Student: Which surface of the target, a bacterial DUF4258 domain-containing protein, does this 87-residue minibinder cover?

The target: MKIQYSKHALAKIEERKIDKTLIERVLINAELTFYDIVNRTFVGISKVKIQEFETNLVVVYTKSEENFKIVTVYPCKNIEKEIKAKEKNRWIRI

The starting binder: NDEEIAKGAGRILSALARIMIELENEEVFDKFMGYFAQYNKHIAKGELKKALNILLKMVKLLYPHANEEQKKKLKKLKKEIEELKAQ

In silico complex, binder last:
């Protein structure tokens, strides 16, 4: 498994002090996975702990064979609201 | 009942999307996007049988491009759609 990070993703990781090992765990064992048909990206979601607080980490990536490219990452507290909004027209659960 | 039909439709959509992604075919992708928009429109209006008919169009779209294993999955999904329509 080879993981590359976009310039945008690296900036978000640094800005929010996100541990890359958390991102790698989401890629390997996401609790939920969607396909964003608009962006043509996969979206992996798992509960993680950041600075003593539980949140959901959303990892947006493309995949070709064993190669992953992280497009962006963000924490999301109300993941149910996010999923409900995105499933209406762009996220397909896979 | 409508809740069970909608849940079944969503599960079938997920399986169809996985096949669409595996095909890596731009023409198929563009047509699938069109059907997905129609499916969502029908779901939003509560038109479940029309949404199921869109899933059948997705099966028809994917089938000619599918390998033998994918064709077996598509045949099973078609049967599941017809069973949901019969409810």
């Amino acid at each position: 498994m080879k993981i590359q990070y976009s310039k945008h993703a690296l900036a978000k990781i640094e800005e929010r002090k996100i541990d890359k090992t958390l991102i790698e765990r989401v890629l390997i064992n996401a609790e939920l996975t969607f396909y964003d048909i608009v962006n043509r990206t996969f979206v992996g979601i798992s509960k993680v702990k950041i600075q003593e607080f539980e949140t959901n980490l959303v990892v947006v990536y493309t995949k070709s064979e064993e190669n992953f490219k992280i497009v962006t990452v963000y924490p999301c507290k109300n993941i149910e609201k996010e999923i409900k909004a995105k499933e209406k027209n762009r996220w397909i659960r896979i | 009942n409508d809740e069970e039909i909608a849940k079944g439709a969503g599960r079938i959509l997920s399986a169809l999307a996985r096949i669409m992604i595996e095909l890596e075919n731009e023409e198929v992708f563009d047509k699938f996007m069109g059907y997905f928009a129609q499916y969502n429109k029908h779901i939003a209006k509560g038109e479940l049988k029309k949404a199921l008919n869109i899933l059948l169009k997705m099966v028809k779209l994917l089938y000619p491009h599918a390998n033998e294993e994918q064709k077996k999955k598509l045949k099973k999904l078609k049967k599941e759609i017809e069973e949901l329509k019969a409810q």

Tutor: It covers a largely hydrophobic patch of strands and loops, formed by the target's Y35, I37, F42, I92 and I94, with R40 and the stretch from K88 to R93 alongside. The binder's first two helices lie across it. All structures and outcomes here are computed predictions about that interface, not measurements.

Student: The substitutions are all in the binder, and the partners I name are the target's. The first mutant has S to I at position 14 and I to Y at 21. S14 hydrogen-bonds to the R93 backbone, and I21 rests on Y35 and F42. What happens?

Tutor: It is less likely to bind, by the model, so the starting design remains our reference, the best so far. The binder shifts, with I14 against Y35 and I94, and Y21 reaching R40 and the I37 backbone. Losing the serine's hydrogen bond and binder E26's salt bridge to R40 may outweigh these gains.

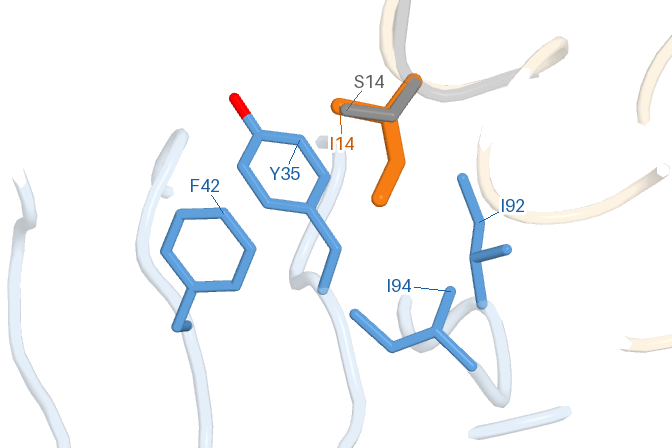
S to I at 14 near target Y35, F42, I92 and I94, with the old side chain gray, the new orange and the target blue. Throughout, dashed lines are the polar contacts of just the one model drawn; a bond that most other predictions lack is treated as absent in the text.

Student: What about F to L at 29 and F to R at 36? F29 touches I37 and R40, while F36 spans I37, N89, R90 and I92.

Tutor: The model rates binding less likely. L29 keeps only I37, R36 hydrogen-bonds to the backbone of E87 and W91, and the binder moves, taking its first helix off I92. Polar bonds seem a poor replacement for broad aromatic packing.

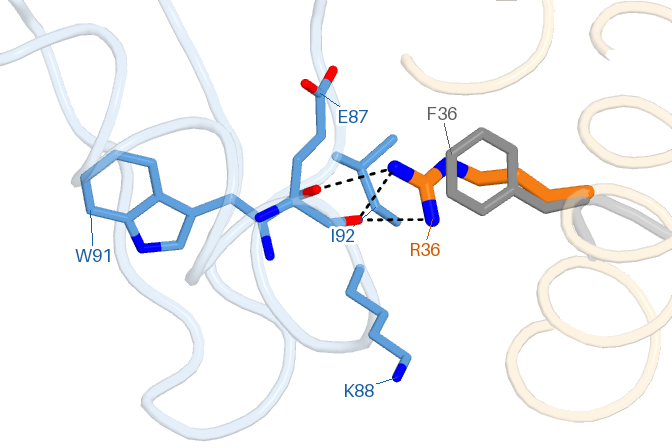
F to R at 36, with target E87, K88, W91 and I92.

Student: Take G to R at 10, which has no lasting contact, and N to I at 40, which hydrogen-bonds to the K88 backbone.

Tutor: This mutant is more likely to bind, by the model, and becomes the reference. R10 finds no stable partner, I40 only grazes E87 and K88, and binder M33 picks up V38. Contacts explain little here. Both new residues suit a helix better than the old ones, which might help.

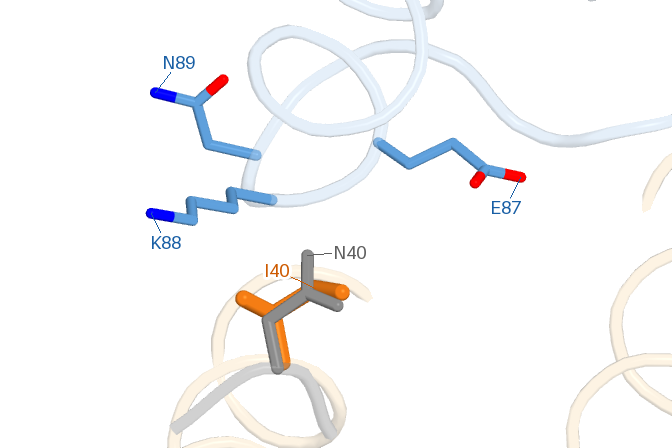
N to I at 40, with target E87, K88 and N89.

Student: And R to Q at 18, which lies against I94, with F to I at 36, now on I37, N89 and I92?

Tutor: Predicted binding is far less likely, and no reliable arrangement emerges. Both side chains get shorter, so they may no longer cover those isoleucines.

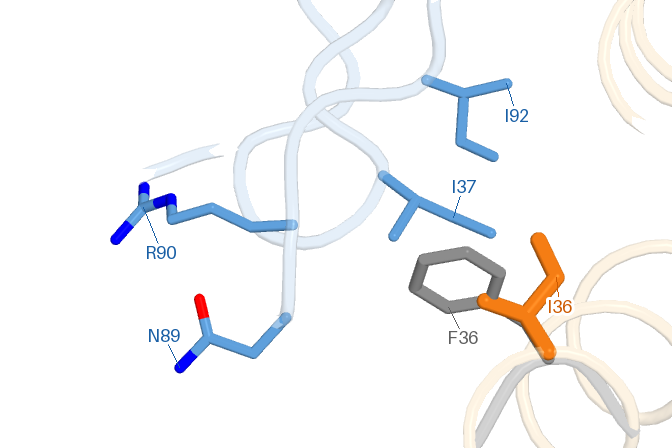
F to I at 36, with target I37, N89, R90 and I92.

Student: Suppose we make A to L at 17, which sits on I92, and K to M at 85, on the fourth helix with no regular contact.

Tutor: The model finds that much less likely to bind and cannot place it with confidence. I suspect leucine is too large for the space beside I92, though the substitution at 85 is not cleared.

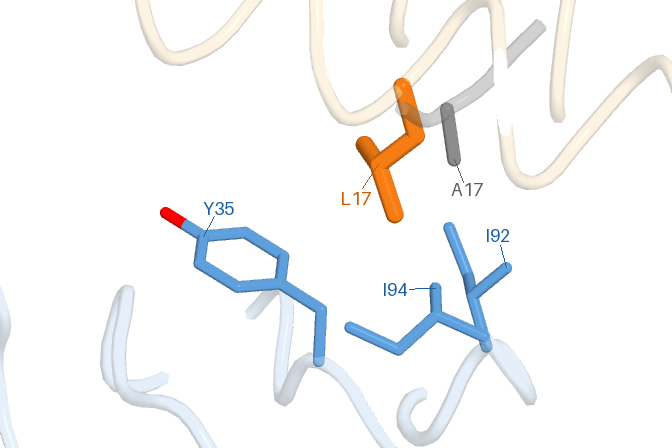
A to L at 17, with target Y35, I92 and I94.

Student: How about L to Y at 13, another partner of I92, and I to M at 40, which brushes E87 and K88?

Tutor: Binding becomes far less likely, by the model. Y13 keeps I92 and hydrogen-bonds to the N89 backbone, and M40 also meets N89. But the binder slides, losing its S14 bond to R93 and its packing on I94 and F42. The larger ring may force that move.

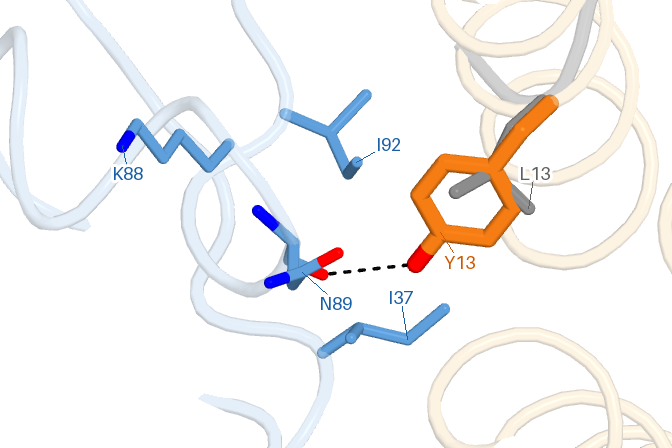
L to Y at 13, with target I37, K88, N89 and I92.

Student: Next is S to T at 14, the R93 backbone partner, with I to P at 40, beside E87 and K88.

Tutor: This pair is predicted to be much less likely to bind, with no dependable placement. Proline probably disrupts the second helix, so we cannot tell whether threonine, which keeps a hydroxyl, would work alone.

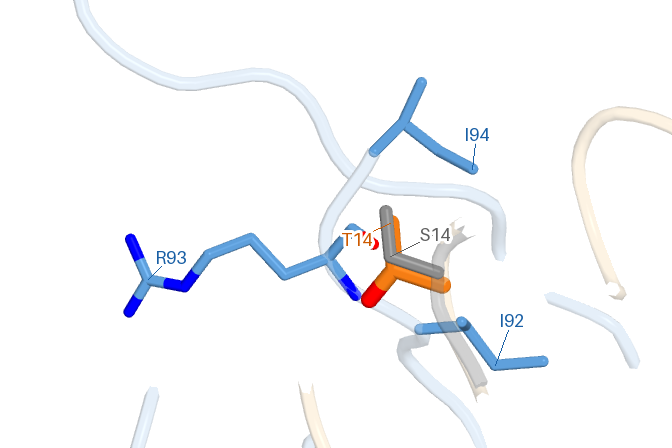
S to T at 14, with target I92, R93 and I94.

Student: What of L to A at 13 and F to E at 36? Both contact I92, and F36 also reaches I37 and N89.

Tutor: By the model, it is far less likely to bind, and its position is unresolved. Alanine removes hydrophobic bulk while glutamate brings charge to a greasy surface, and either could undo the packing.

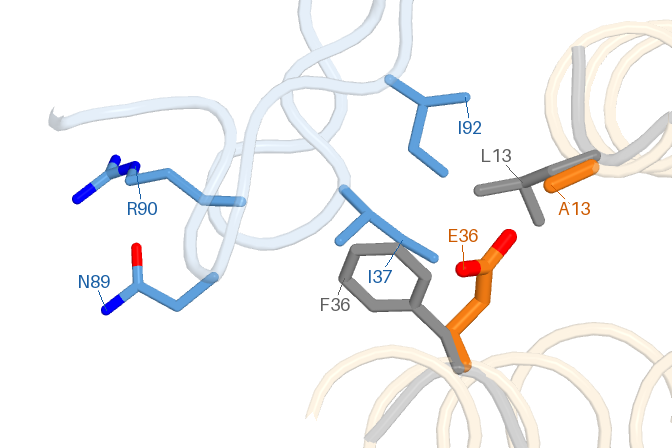
F to E at 36 and L to A at 13, with target I37, N89, R90 and I92.

Student: Consider S to R at 14 and R to N at 18, which hold the R93 backbone and I94 respectively.

Tutor: The predicted chance of binding falls steeply, and no convincing complex forms. Arginine may be too long for serine's close approach, and asparagine too short to cover I94.

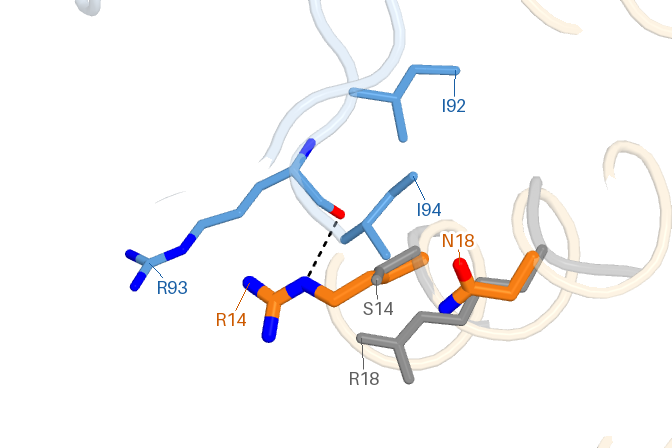
S to R at 14 and R to N at 18, with target I92, R93 and I94.

Student: And S to E at 14, again at the R93 backbone, with F to V at 36, on I37, N89 and I92?

Tutor: That is much less likely to bind, by the model. The binder shifts, and E14 lies against R93 without the backbone bond, near the like charge of E87. V36 keeps both isoleucines but loses N89. Repulsion and reduced coverage could both contribute.

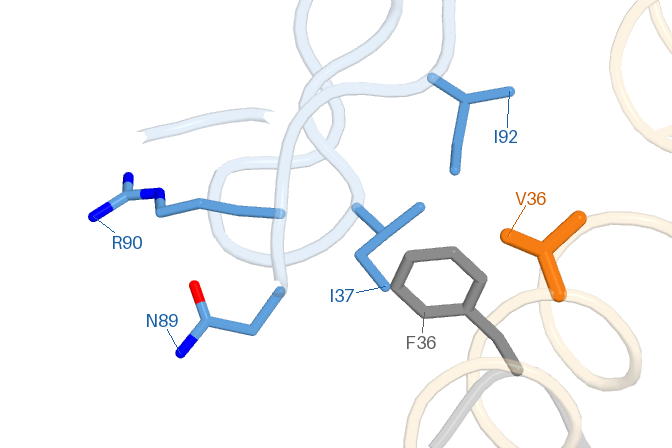
F to V at 36, with target I37, N89, R90 and I92.

Student: What if we pair S to K at 14 with A to S at 17, changing the contacts to R93 and I92?

Tutor: The model makes binding far less likely and offers no trustworthy structure. Lysine may crowd the target's strand, while serine puts a polar group against hydrophobic I92.

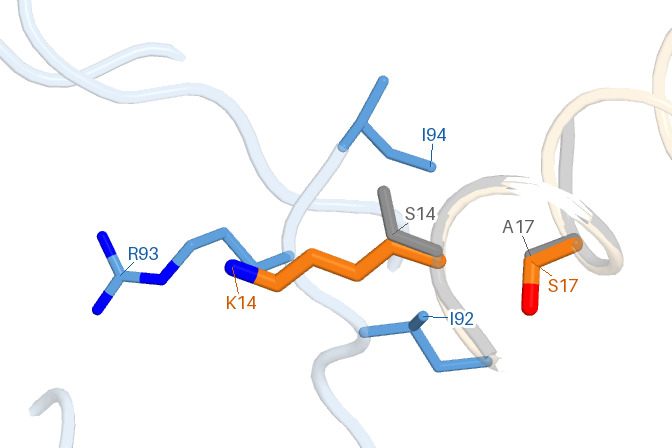
S to K at 14 and A to S at 17, with target I92, R93 and I94.

Student: Now I to L at 21, on Y35 and F42, and M to A at 33, on I37 and V38.

Tutor: Binding is more likely, by the model, and this becomes the reference, keeping R10 and I40. L21 holds the same aromatic pair, and A33 retains only I37. Binder F29 gains Y35, and binder D30 regains a salt bridge to R40. The helices may settle more comfortably, but neither substitution can take sole credit.

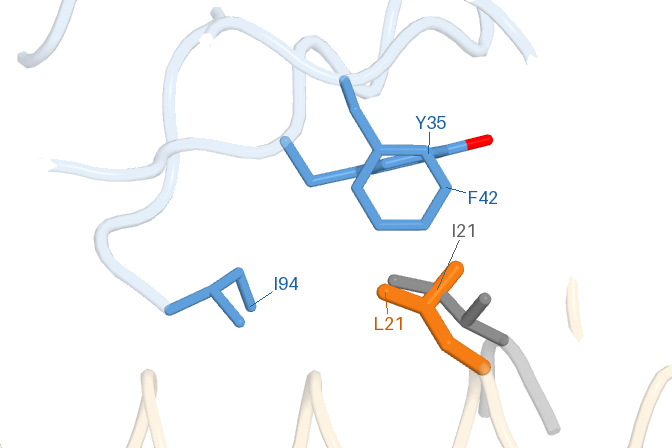
I to L at 21, with target Y35, F42 and I94.

Student: Then E to Q at 26, which forms a salt bridge with R40, and A to M at 33, which touches I37?

Tutor: Compared with the new reference, it is predicted to be far less likely to bind. M33 still meets I37, and Q26 keeps just a hydrogen bond to R40. Methionine served in earlier references, so the lost charge is a plausible cause, though it is not isolated.

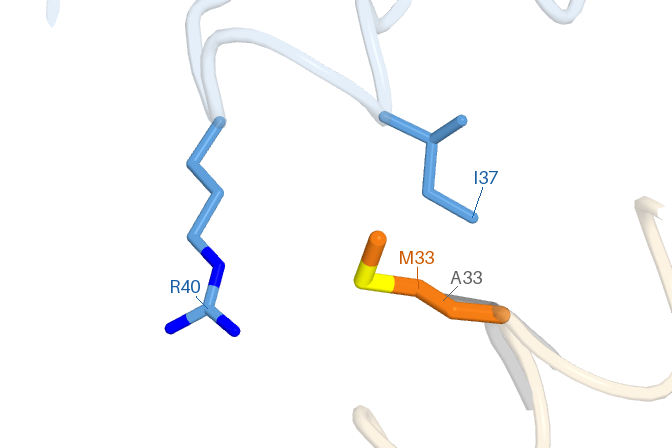
A to M at 33, with target I37 and R40.

Student: How do A to L at 33, against I37, and I to H at 40, now against K88, fare?

Tutor: They leave the binder much less likely to bind, by the model. Yet L33 keeps I37, and H40 touches K88 and N89 and hydrogen-bonds to the K88 backbone. The contacts do not account for the drop.

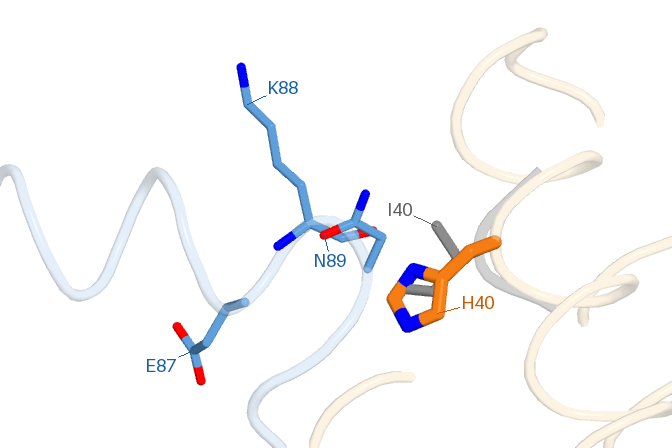
I to H at 40, with target E87, K88 and N89.

Student: Take L to Q at 13, on I92, and F to H at 36, on I37, N89, R90 and I92.

Tutor: The prediction is that binding is less likely. Q13 hardly reaches I92, and H36 keeps the isoleucines but loses N89 and R90. These more polar side chains probably cover the patch less well.

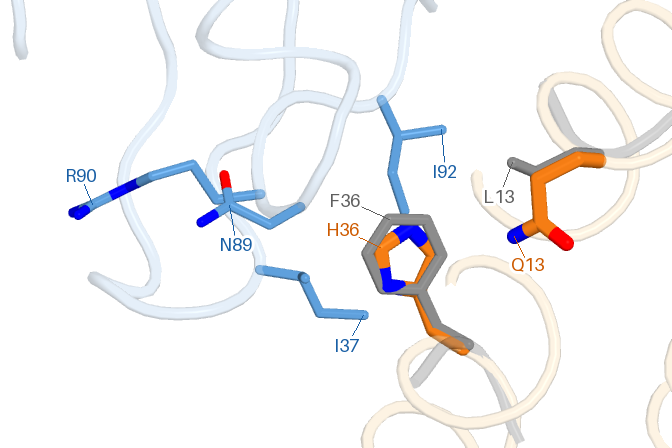
F to H at 36 and L to Q at 13, with target I37, N89, R90 and I92.

Student: What about G to S at 8, with no persistent contact, and A to K at 33, on I37?

Tutor: It is about as likely to bind, by the model, so the reference stands. S8 gains no partner, and K33 lies against I37, though binder D30 loses its salt bridge. Position 33 apparently can accept a long, flexible side chain.

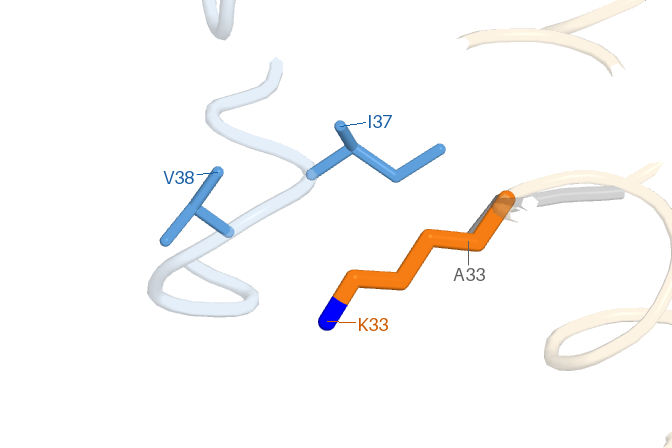
A to K at 33, with target I37 and V38.

Student: And F to Y at 32, which touches I37, with I to W at 40, which touches K88?

Tutor: The model judges it far less likely to bind. Both keep their partners, and binder R10 gains a salt bridge to E87, but binder L13 leaves I92. The added bulk may disturb the central packing.

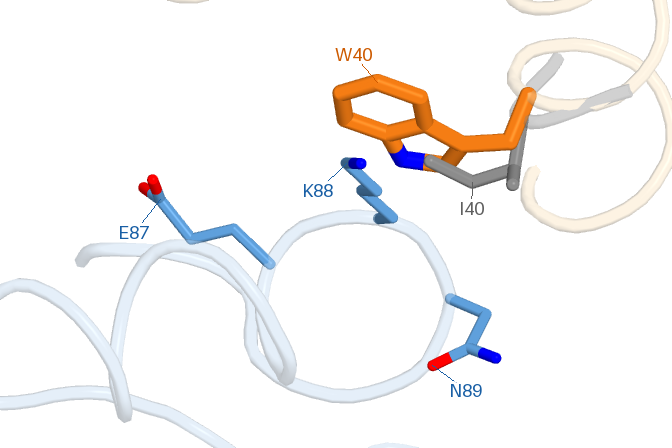
I to W at 40, with target E87, K88 and N89.

Student: Consider E to L at 26, the salt bridge to R40, and F to W at 29, on Y35, I37 and R40.

Tutor: This mutant is less likely to bind, by the model. L26 only skims R40 and W29 only skims Y35, although binder M20 gains Y35. Losing both the charge pair and phenylalanine's fit is the likely cost.

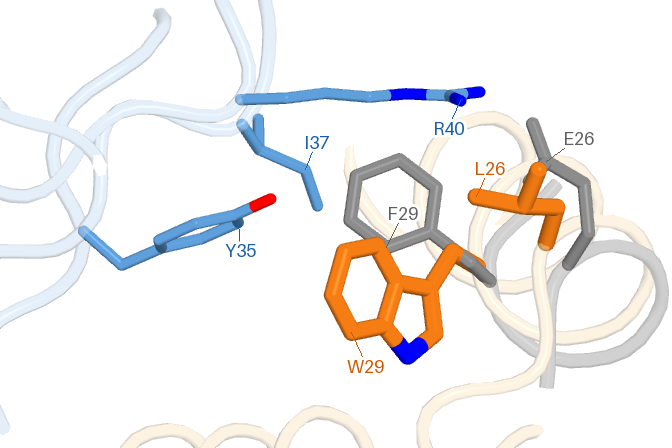
F to W at 29 and E to L at 26, with target Y35, I37 and R40.

Student: Which design comes out best overall?

Tutor: The one carrying G to R at 10, I to L at 21, M to A at 33 and N to I at 40. It has a confidently predicted interface and is far more likely to bind than the start, by the model.

Its sequence: NDEEIAKGARRILSALARIMLELENEEVFDKFAGYFAQYIKHIAKGELKKALNILLKMVKLLYPHANEEQKKKLKKLKKEIEELKAQ

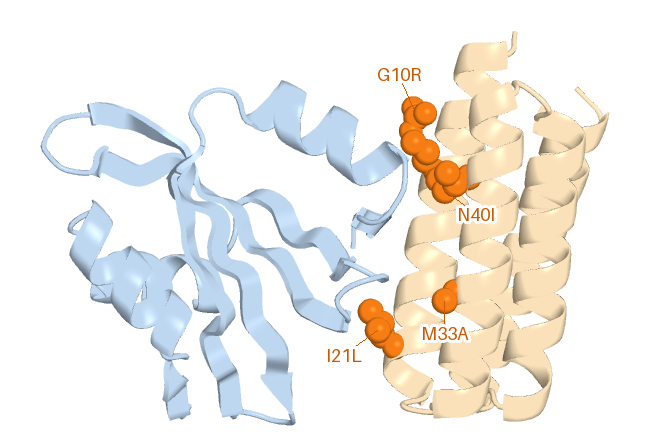
The final complex, target pale blue and binder pale orange, with side chains that differ from the start as orange spheres.

Student: So what does this target want from a binder?

Tutor: The predictions favor close hydrophobic packing with a few polar anchors, though paired substitutions leave individual roles uncertain. On the binder's first helix, they favor L13 and a small A17 against the target's I92, S14 bonding to the R93 backbone, a long R18 over I94, and L21 on Y35 and F42. On the second, they favor F29, F32 and F36 around the target's I37, an acidic E26 paired with R40 and supported by D30, and I40 beside K88. Alanine suits binder position 33, which has some latitude.

They argue against larger or charged residues at 14, extra bulk at 17 or 40, proline in the helix, neutralizing 26, and shrinking or adding polarity at 13 and 36. Above all, they disfavor trading the packing on the target's I37 and I92 for new hydrogen bonds at the rim.